The target is an orphan protein from Pseudoalteromonas.

Target sequence: MTKTQKLRDKQIRQALTHACEQIKATHYGFAYLTHTIDLNNEAKSLKISCYFEDDIAYHDAEAHFSQLVNIINAELSKISLPVAANQITFLVD

Starting binder sequence: MEVLRIEEVEDPARNRVFVYIDFRSSVDGEPRSAYGYIAVEPGRRPEISFIGFSYGVSPADQAELLRLFRRLRREIEARIRLSQ

Predicted starting complex, target first:
């Protein structure tokens, strides 16, 4: 990675960490999230996977998935990288 | 995948350990990286809180890295128990 790509990668990591912390504080069955990105095609390539501890936690959160998308995009918007809802996937760990 | 290096950096102010992994992709053999935070709060079991993958990490490698992070979480837990 170039120096500029390393800085951008750090920005993305920080935004997603802040989003993850907010989700964990309000949704106790939430486990963690992961992401991948092509720094040469950020907006189209960013994929986020949100993991819940078990099926019960997943189904309890299902009515609130749009709220989770909004939390993630609030942080990503701060770095000009909001994503479509279909770039965020919800899974059981 | 082939693990090249694992670094653990303690951050006691935030009650977590930062983990950084360099590895070779199983798909193309290129060097890639993964990182994550493992929460180590007093009185609680350590748990994975965040994982990020560098550019081009395949789904198969992601799954293997998740298993590696779970193993590292257990190793950290064991070290804490032995220090008590």
């Amino acid at each position: 990675m170039t120096k500029t790509q390393k800085l951008r990668d750090k920005q993305i990591r920080q935004a997603l960490t802040h989003a993850c912390e907010q989700i964990k504080a309000t949704h106790y069955g939430f486990a963690y999230l992961t992401h991948t990105i092509d720094l040469n095609n950020e907006a189209k390539s960013l994929k986020i996977s949100c993991y819940f501890e078990d099926d019960i936690a997943y189904h309890d959160a299902e009515a609130h998935f749009s709220q989770l998308v909004n939390i993630i995009n609030a942080e990503l918007s701060k770095i000009s990288l909001p994503v479509a809802a279909n770039q965020i996937t919800f899974l059981v760990d | 995948m082939e693990v090249l290096r694992i670094e653990e950096v303690e951050d006691p102010a935030r009650n977590r350990v930062f983990v950084y992994i360099d590895f070779r992709s199983s798909v193309d053999g290129e060097p890639r990286s993964a990182y994550g935070y493992i929460a180590v709060e007093p009185g609680r079991r350590p748990e994975i809180s965040f994982i990020g993958f560098s550019y081009g990490v395949s789904p198969a490698d992601q799954a293997e890295l998740l298993r590696l992070f779970r193993r590292l979480r257990r190793e950290i837990e064991a070290r804490i128990r032995l220090s008590q």

Structures and outcomes alike are computed: a prediction, rather than an assay, decides how each design ranks.

## Design 1: F50Q

The F50Q variant's predicted affinity for the target is higher than that of the starting design. On binder strand 4, F50 lies against target L16, L33 and H35. Q50 retains the L16 and L33 contacts and adds a hydrogen bond to target T17, suggesting that this partly polar site suits an amide better than an aromatic ring. This design becomes the reference, the basis for further replacements and comparisons.

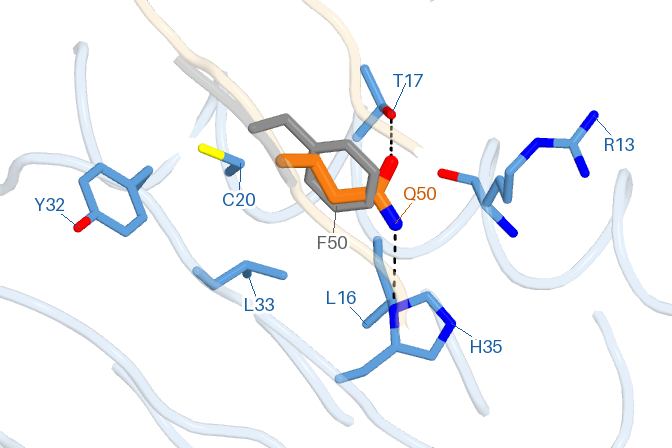
F50Q is shown with the old side chain in gray, the new one in orange and target residues, including L16, T17, L33 and H35, in blue. Dashes in these pictures mark polar contacts in a single prediction; the text follows the consensus of the predictions, so the two can differ.

## Design 2: I51L

In the I51L variant, predicted recognition of the target is about the same. Either residue pairs binder strand 4 with target L33 and H35 through backbone hydrogen bonds and rests its side chain on target T34. The site appears to accept both branched hydrophobic shapes. The reference keeps I51.

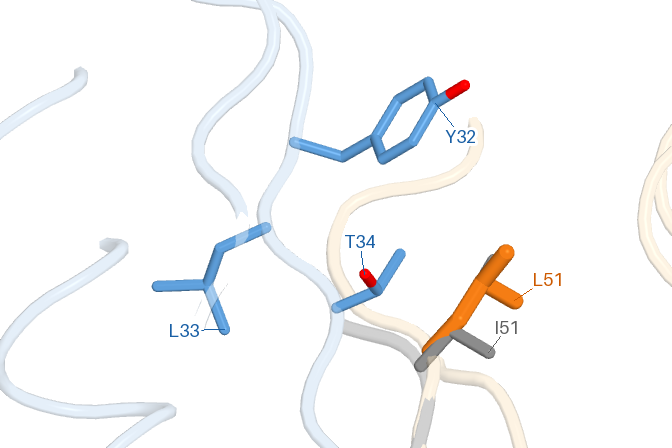
I51L is shown beside target Y32, L33 and T34.

## Design 3: I51S

When I51S is introduced, the modelled complex is far weaker. The binder cannot be placed reliably, so its new contacts are unknown. Serine may be too small and polar to cover target T34 as isoleucine does, and the replacement is dropped.

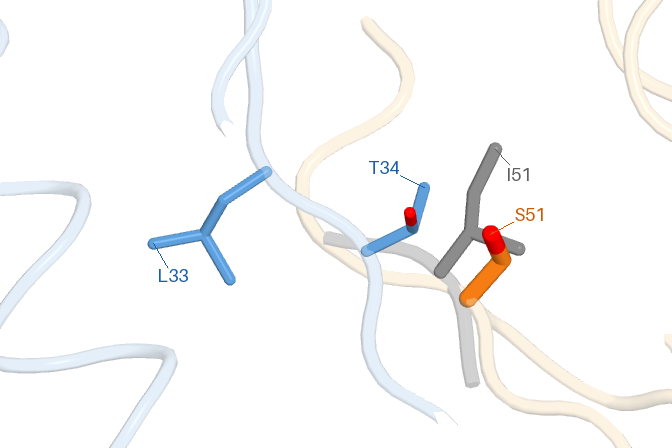
I51S is shown with target L33 and T34.

## Design 4: Q50R

The Q50R variant's computed affinity is lower than that of the reference. Binder Q50 fits against target L16 and L33 while hydrogen bonding to T17, whereas the arginine variant yields no dependable pose. A longer, charged side chain may be hard to accommodate here. Q50 stays.

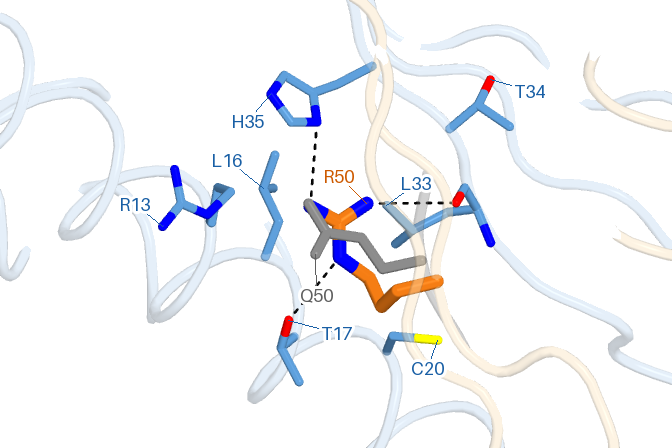
Q50R is shown among target R13, L16, T17, L33 and H35.

## Design 5: L66R

In the L66R variant, predicted recognition is far better. From binder helix 1, L66 touches only target Y32. R66 also reaches target T34 and Y51, hydrogen bonds to Y51 and forms a salt bridge with D93. Its length and positive charge probably account for the gain, which comes despite lost hydrogen bonds from binder Y35 to target H35 and from binder R70 to target Y32. The reference now carries F50Q and L66R.

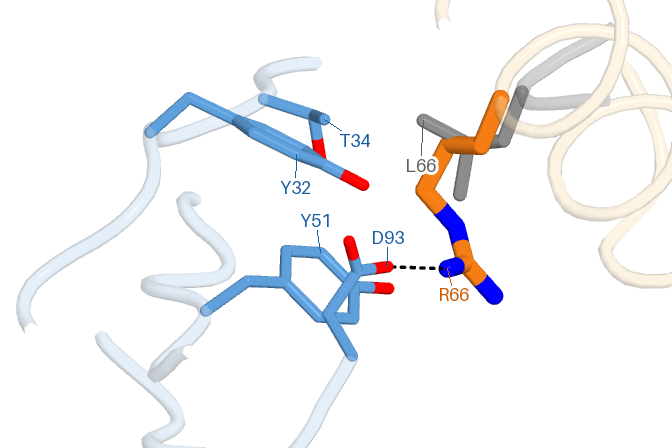
L66R is shown with target Y32, T34, Y51 and D93.

## Design 6: Y37E and G52A

When Y37E and G52A are introduced, the complex is predicted to be tighter. On binder strand 3, Y37 only grazes target R13 and T17, while E37 lies against T17 and hydrogen bonds to it. On strand 4, A52 makes little contact, much like the glycine before it. Binder R16 also gains a salt bridge with target E21, and binder Q50 trades its contact with target L16 for a hydrogen bond to H35. The added polar contacts may explain the gain, but neither replacement can be credited alone. Both enter the reference.

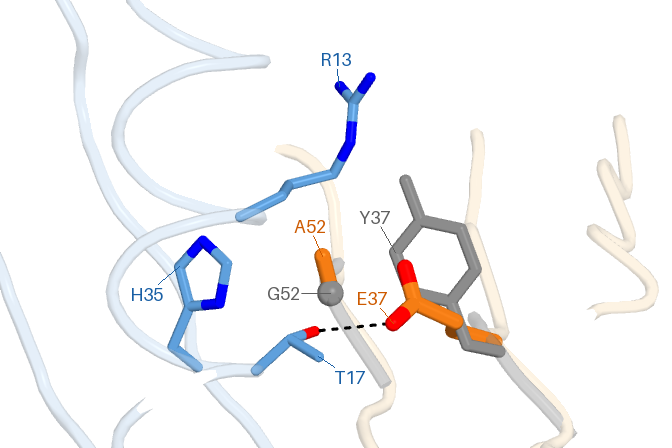
Y37E and G52A are shown with target R13, T17 and H35.

## Design 7: A52T

The A52T variant's expected affinity roughly matches that of the reference. Binder A52 merely brushes target R13 and H35, while T52 meets H35 and hydrogen bonds to it. Binder Q50 loses its own bond to that histidine, so the changes may cancel. A52 is retained.

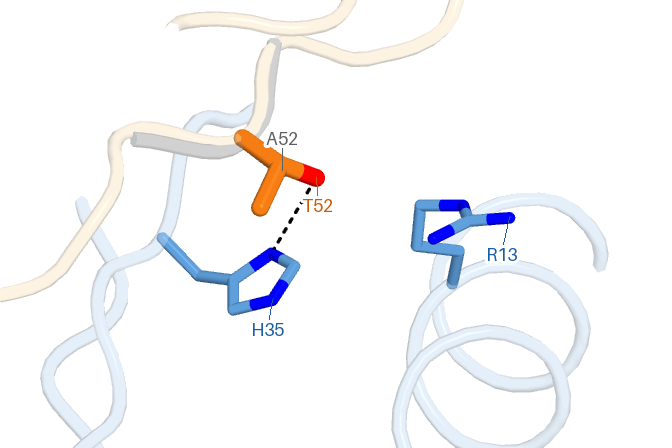
A52T is shown beside target R13 and H35.

## Design 8: Y55N and R70K

In the variant with Y55N and R70K, modelled recognition is essentially unchanged. In a binder loop, N55 keeps the tyrosine's contact with target D38 but loses I37. On binder helix 1, K70 preserves the salt bridge with target D93 and leans on Y32, suggesting that either positive side chain can serve. Neither replacement is carried forward.

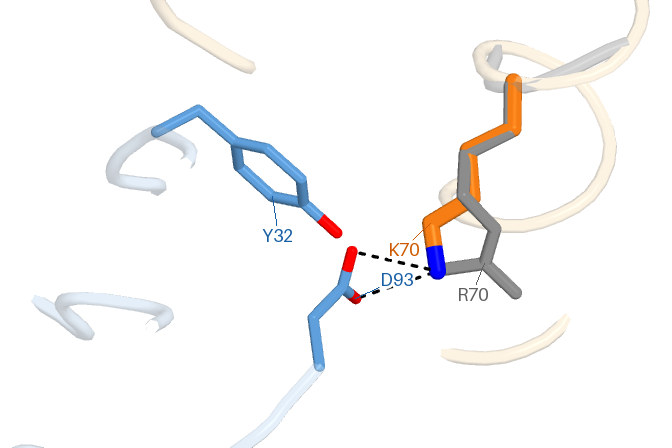
R70K is shown with target Y32 and D93.

## Design 9: Q50D and R66K

When Q50D and R66K are introduced, the predicted complex is far weaker. Binder D50 still contacts target L33 and H35 but lacks glutamine's hydrogen bonds to T17 and the R13 backbone. Binder K66 keeps target Y32 and Y51 but loses T34 and the D93 salt bridge. Aspartate is shorter and has no amide donor, and lysine lacks arginine's broad bonding group, so either could contribute. The reference stands.

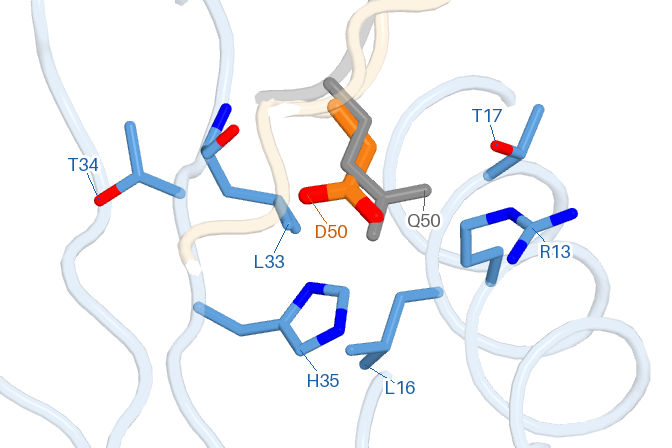
Q50D is shown among target R13, T17, L33 and H35.

## Design 10: I48Q

The I48Q variant's computed affinity is about that of the reference. On binder strand 4, both residues lie against target Y32 and make a backbone hydrogen bond to target K24. That bond needs no particular side chain, and glutamine's methylene groups may stand in for isoleucine against the ring. I48 remains.

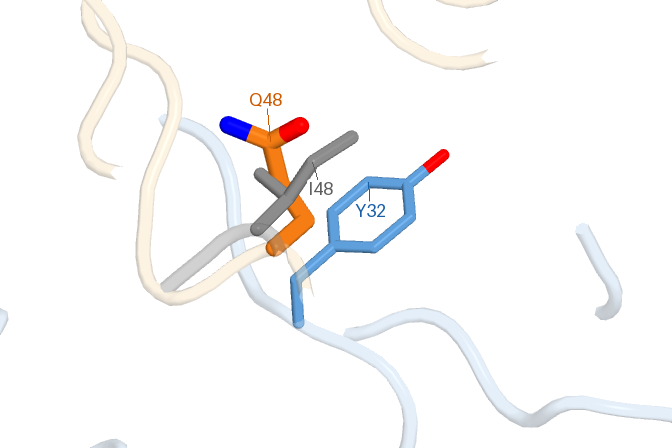
I48Q is shown beside target Y32.

## Design 11: S49G and R66Y

In the variant with S49G and R66Y, predicted recognition is far poorer. Position 49 on binder strand 4 only skims the target as either serine or glycine. Binder Y66 touches target Y32 and hydrogen bonds to D93, but gives up the salt bridge and the contacts with T34 and Y51. Losing arginine is a plausible cause, although glycine may also loosen the strand. Both replacements are dropped.

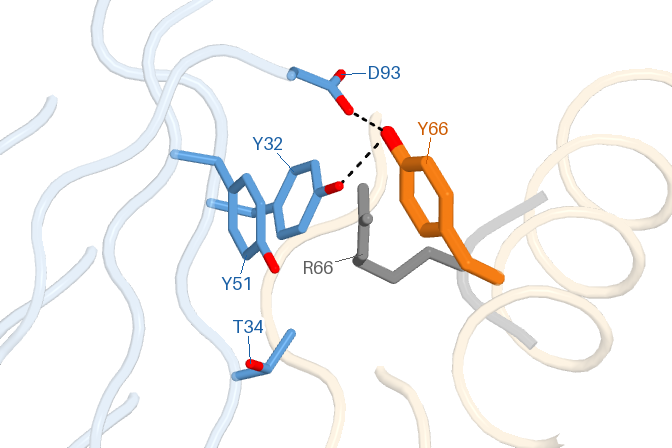
R66Y is shown with target Y32, T34, Y51 and D93.

## Design 12: I48R and Q50F

When I48R and Q50F are introduced, the modelled complex is much weaker. Binder R48 stays against target Y32, adding a hydrogen bond to it and a salt bridge with D93. Binder F50 contacts target R13, L16, L33 and H35 but makes none of glutamine's hydrogen bonds. A penalty at position 50 agrees with design 1, though R48 may also crowd positive charge near binder R66 and R70. The reference is unchanged.

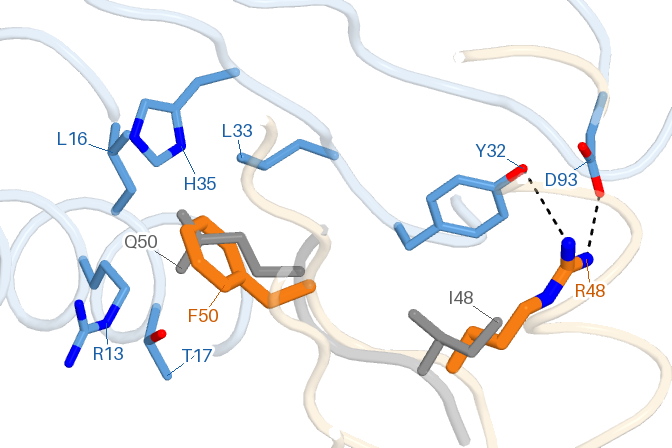
Q50F and I48R are shown with target residues including T17, Y32, H35 and D93.

## Design 13: I51S

Made in the current reference, I51S gives a far lower predicted affinity. Binder S51 keeps the backbone hydrogen bonds to target L33 and H35 but loses isoleucine's contacts with Y32 and T34. Binder R66 also loses contact with target T34. Strand pairing alone thus appears insufficient without a hydrophobic side chain covering this surface. I51 stays.

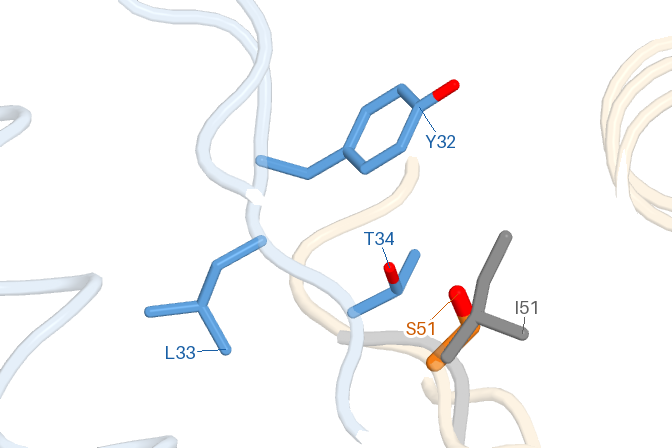
I51S is shown beside target Y32, L33 and T34.

## Design 14: E47Y

In the E47Y variant, computed recognition is about the same. On binder strand 4, E47 forms a salt bridge with target K24, whereas Y47 rests against that lysine. The backbone bond from binder I48 to target K24 also disappears. Ring packing may offset the lost polar contacts, and the reference keeps E47.

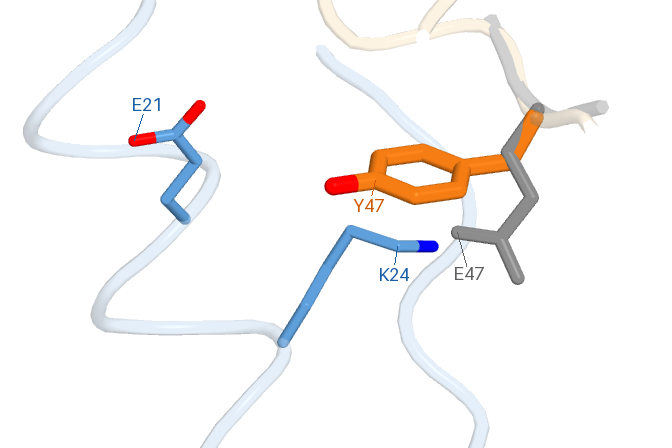
E47Y is shown with target E21 and K24.

## Design 15: I48L and F53I

When I48L and F53I are introduced, the complex is predicted to be about as tight as before. Binder L48 reproduces the contacts with target K24 and Y32. Further along strand 4, I53 keeps the backbone pairing with target H35 and the contact with T36, but not T34. A smaller hydrophobic residue seems adequate in this combination. Neither replacement is adopted.

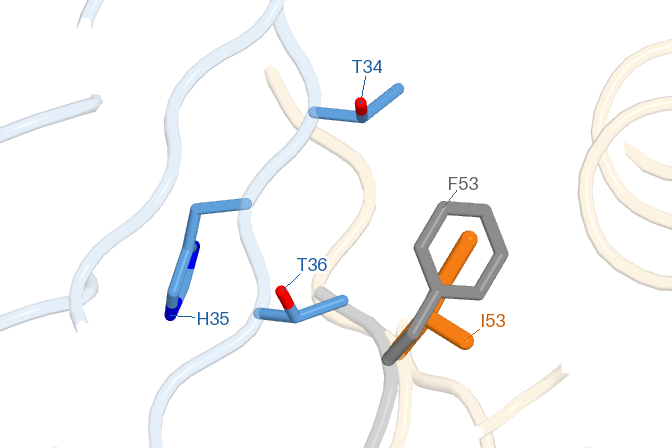
F53I is shown with target T34, H35 and T36.

## Design 16: F53T and Y55H

With F53T and Y55H, expected affinity is lower than that of the reference. Binder T53 still pairs with the backbone of target H35 but covers neither T34 nor T36. Binder H55 touches target D38 but no longer I37. Because design 8 tolerates losing the I37 contact, reduced packing at position 53 is the likelier cause, although it is not isolated. Both replacements are dropped.

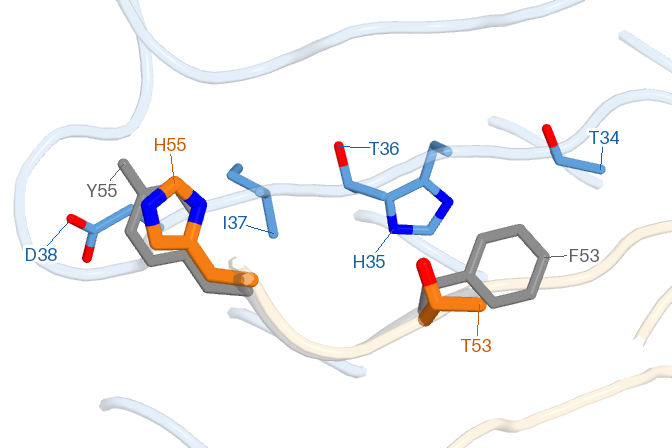
F53T and Y55H are shown along target T34, H35, T36, I37 and D38.

## Design 17: Q50R

When Q50R is made in the current reference, predicted recognition is far poorer. Binder Q50 here hydrogen bonds to target T17, H35 and the R13 backbone. The variant again has no reliable pose, so a poor fit of arginine in this network remains an inference. Q50 is retained.

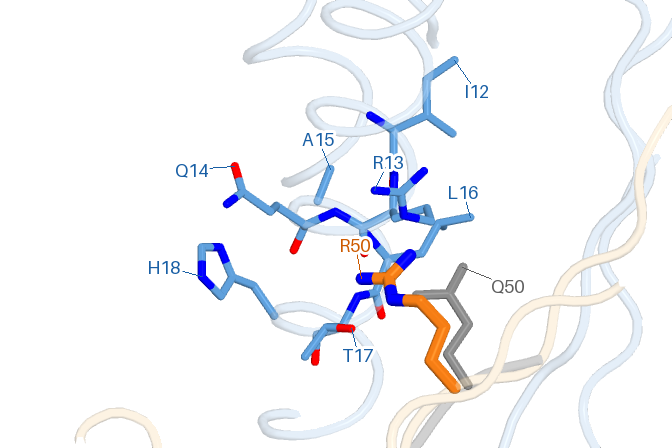
The Q50R variant is laid onto the earlier design's pose, near target R13, L16 and T17.

## Design 18: Y35L and S49L

When Y35L and S49L are introduced, the modelled complex is tighter. On binder strand 3, L35 touches target R13 as the tyrosine does. Where binder S49 makes only glancing contact, L49 settles against C20 and K24 of the target helix and pairs with the backbone of target L33. Filling this space with a hydrophobic side chain plausibly helps, but the two replacements are not tested separately. Both are kept.

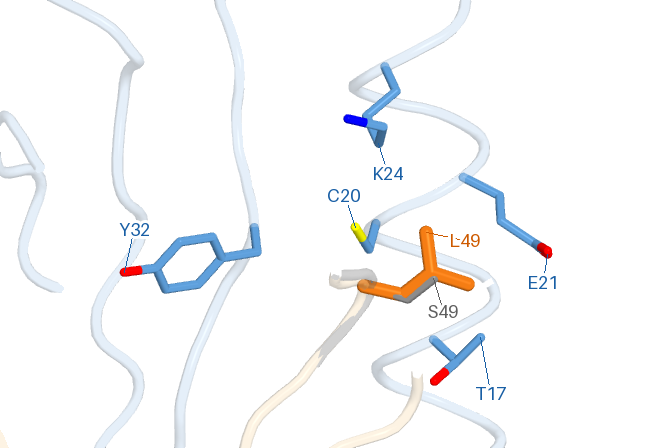
S49L is shown among target T17, C20, E21, K24 and Y32.

## Final design

Design 18 is the best overall, with predicted binding far better than that of the starting design. It carries Y35L, Y37E, S49L, Q50 in place of F50, G52A and L66R.

Final binder sequence: MEVLRIEEVEDPARNRVFVYIDFRSSVDGEPRSALGEIAVEPGRRPEILQIAFSYGVSPADQAELRRLFRRLRREIEARIRLSQ

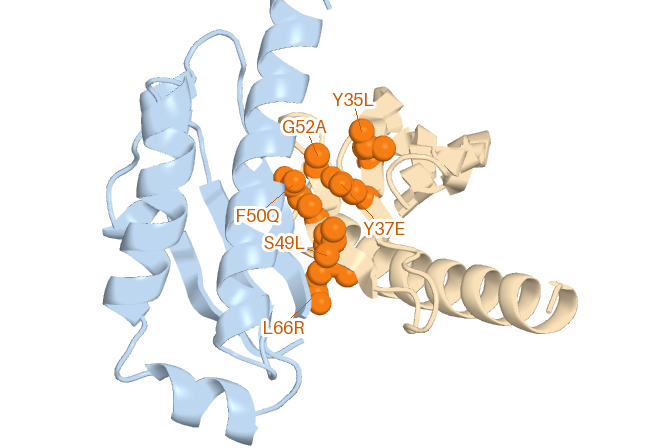
The whole final complex is shown with the target in pale blue, the binder in pale orange and the side chains that differ from the start as orange spheres.

## What the predictions favor

The predictions favor a binder whose strand 4 pairs with the target backbone at L33 and H35, with hydrophobic side chains covering the adjoining surface. Binder position 51 suits isoleucine or leucine over target T34, and position 53 suits phenylalanine or, apparently, isoleucine over target T36. Leucine at binder position 49, against target C20 and K24, is favored together with Y35L.

Polar contacts are more specific. Glutamine is the preferred residue tested at binder position 50, where it bonds to target T17, H35 and the R13 backbone. Arginine is preferred at binder position 66, where it spans target Y32, Y51 and D93. Binder E37, favored together with G52A, adds a hydrogen bond to target T17. Binder positions 47, 48, 52, 55 and 70 each tolerate some change.

The predictions disfavor serine at binder position 51 and arginine or phenylalanine at 50. Paired replacements also caution, less directly, against aspartate at 50, threonine at 53 and lysine or tyrosine at 66.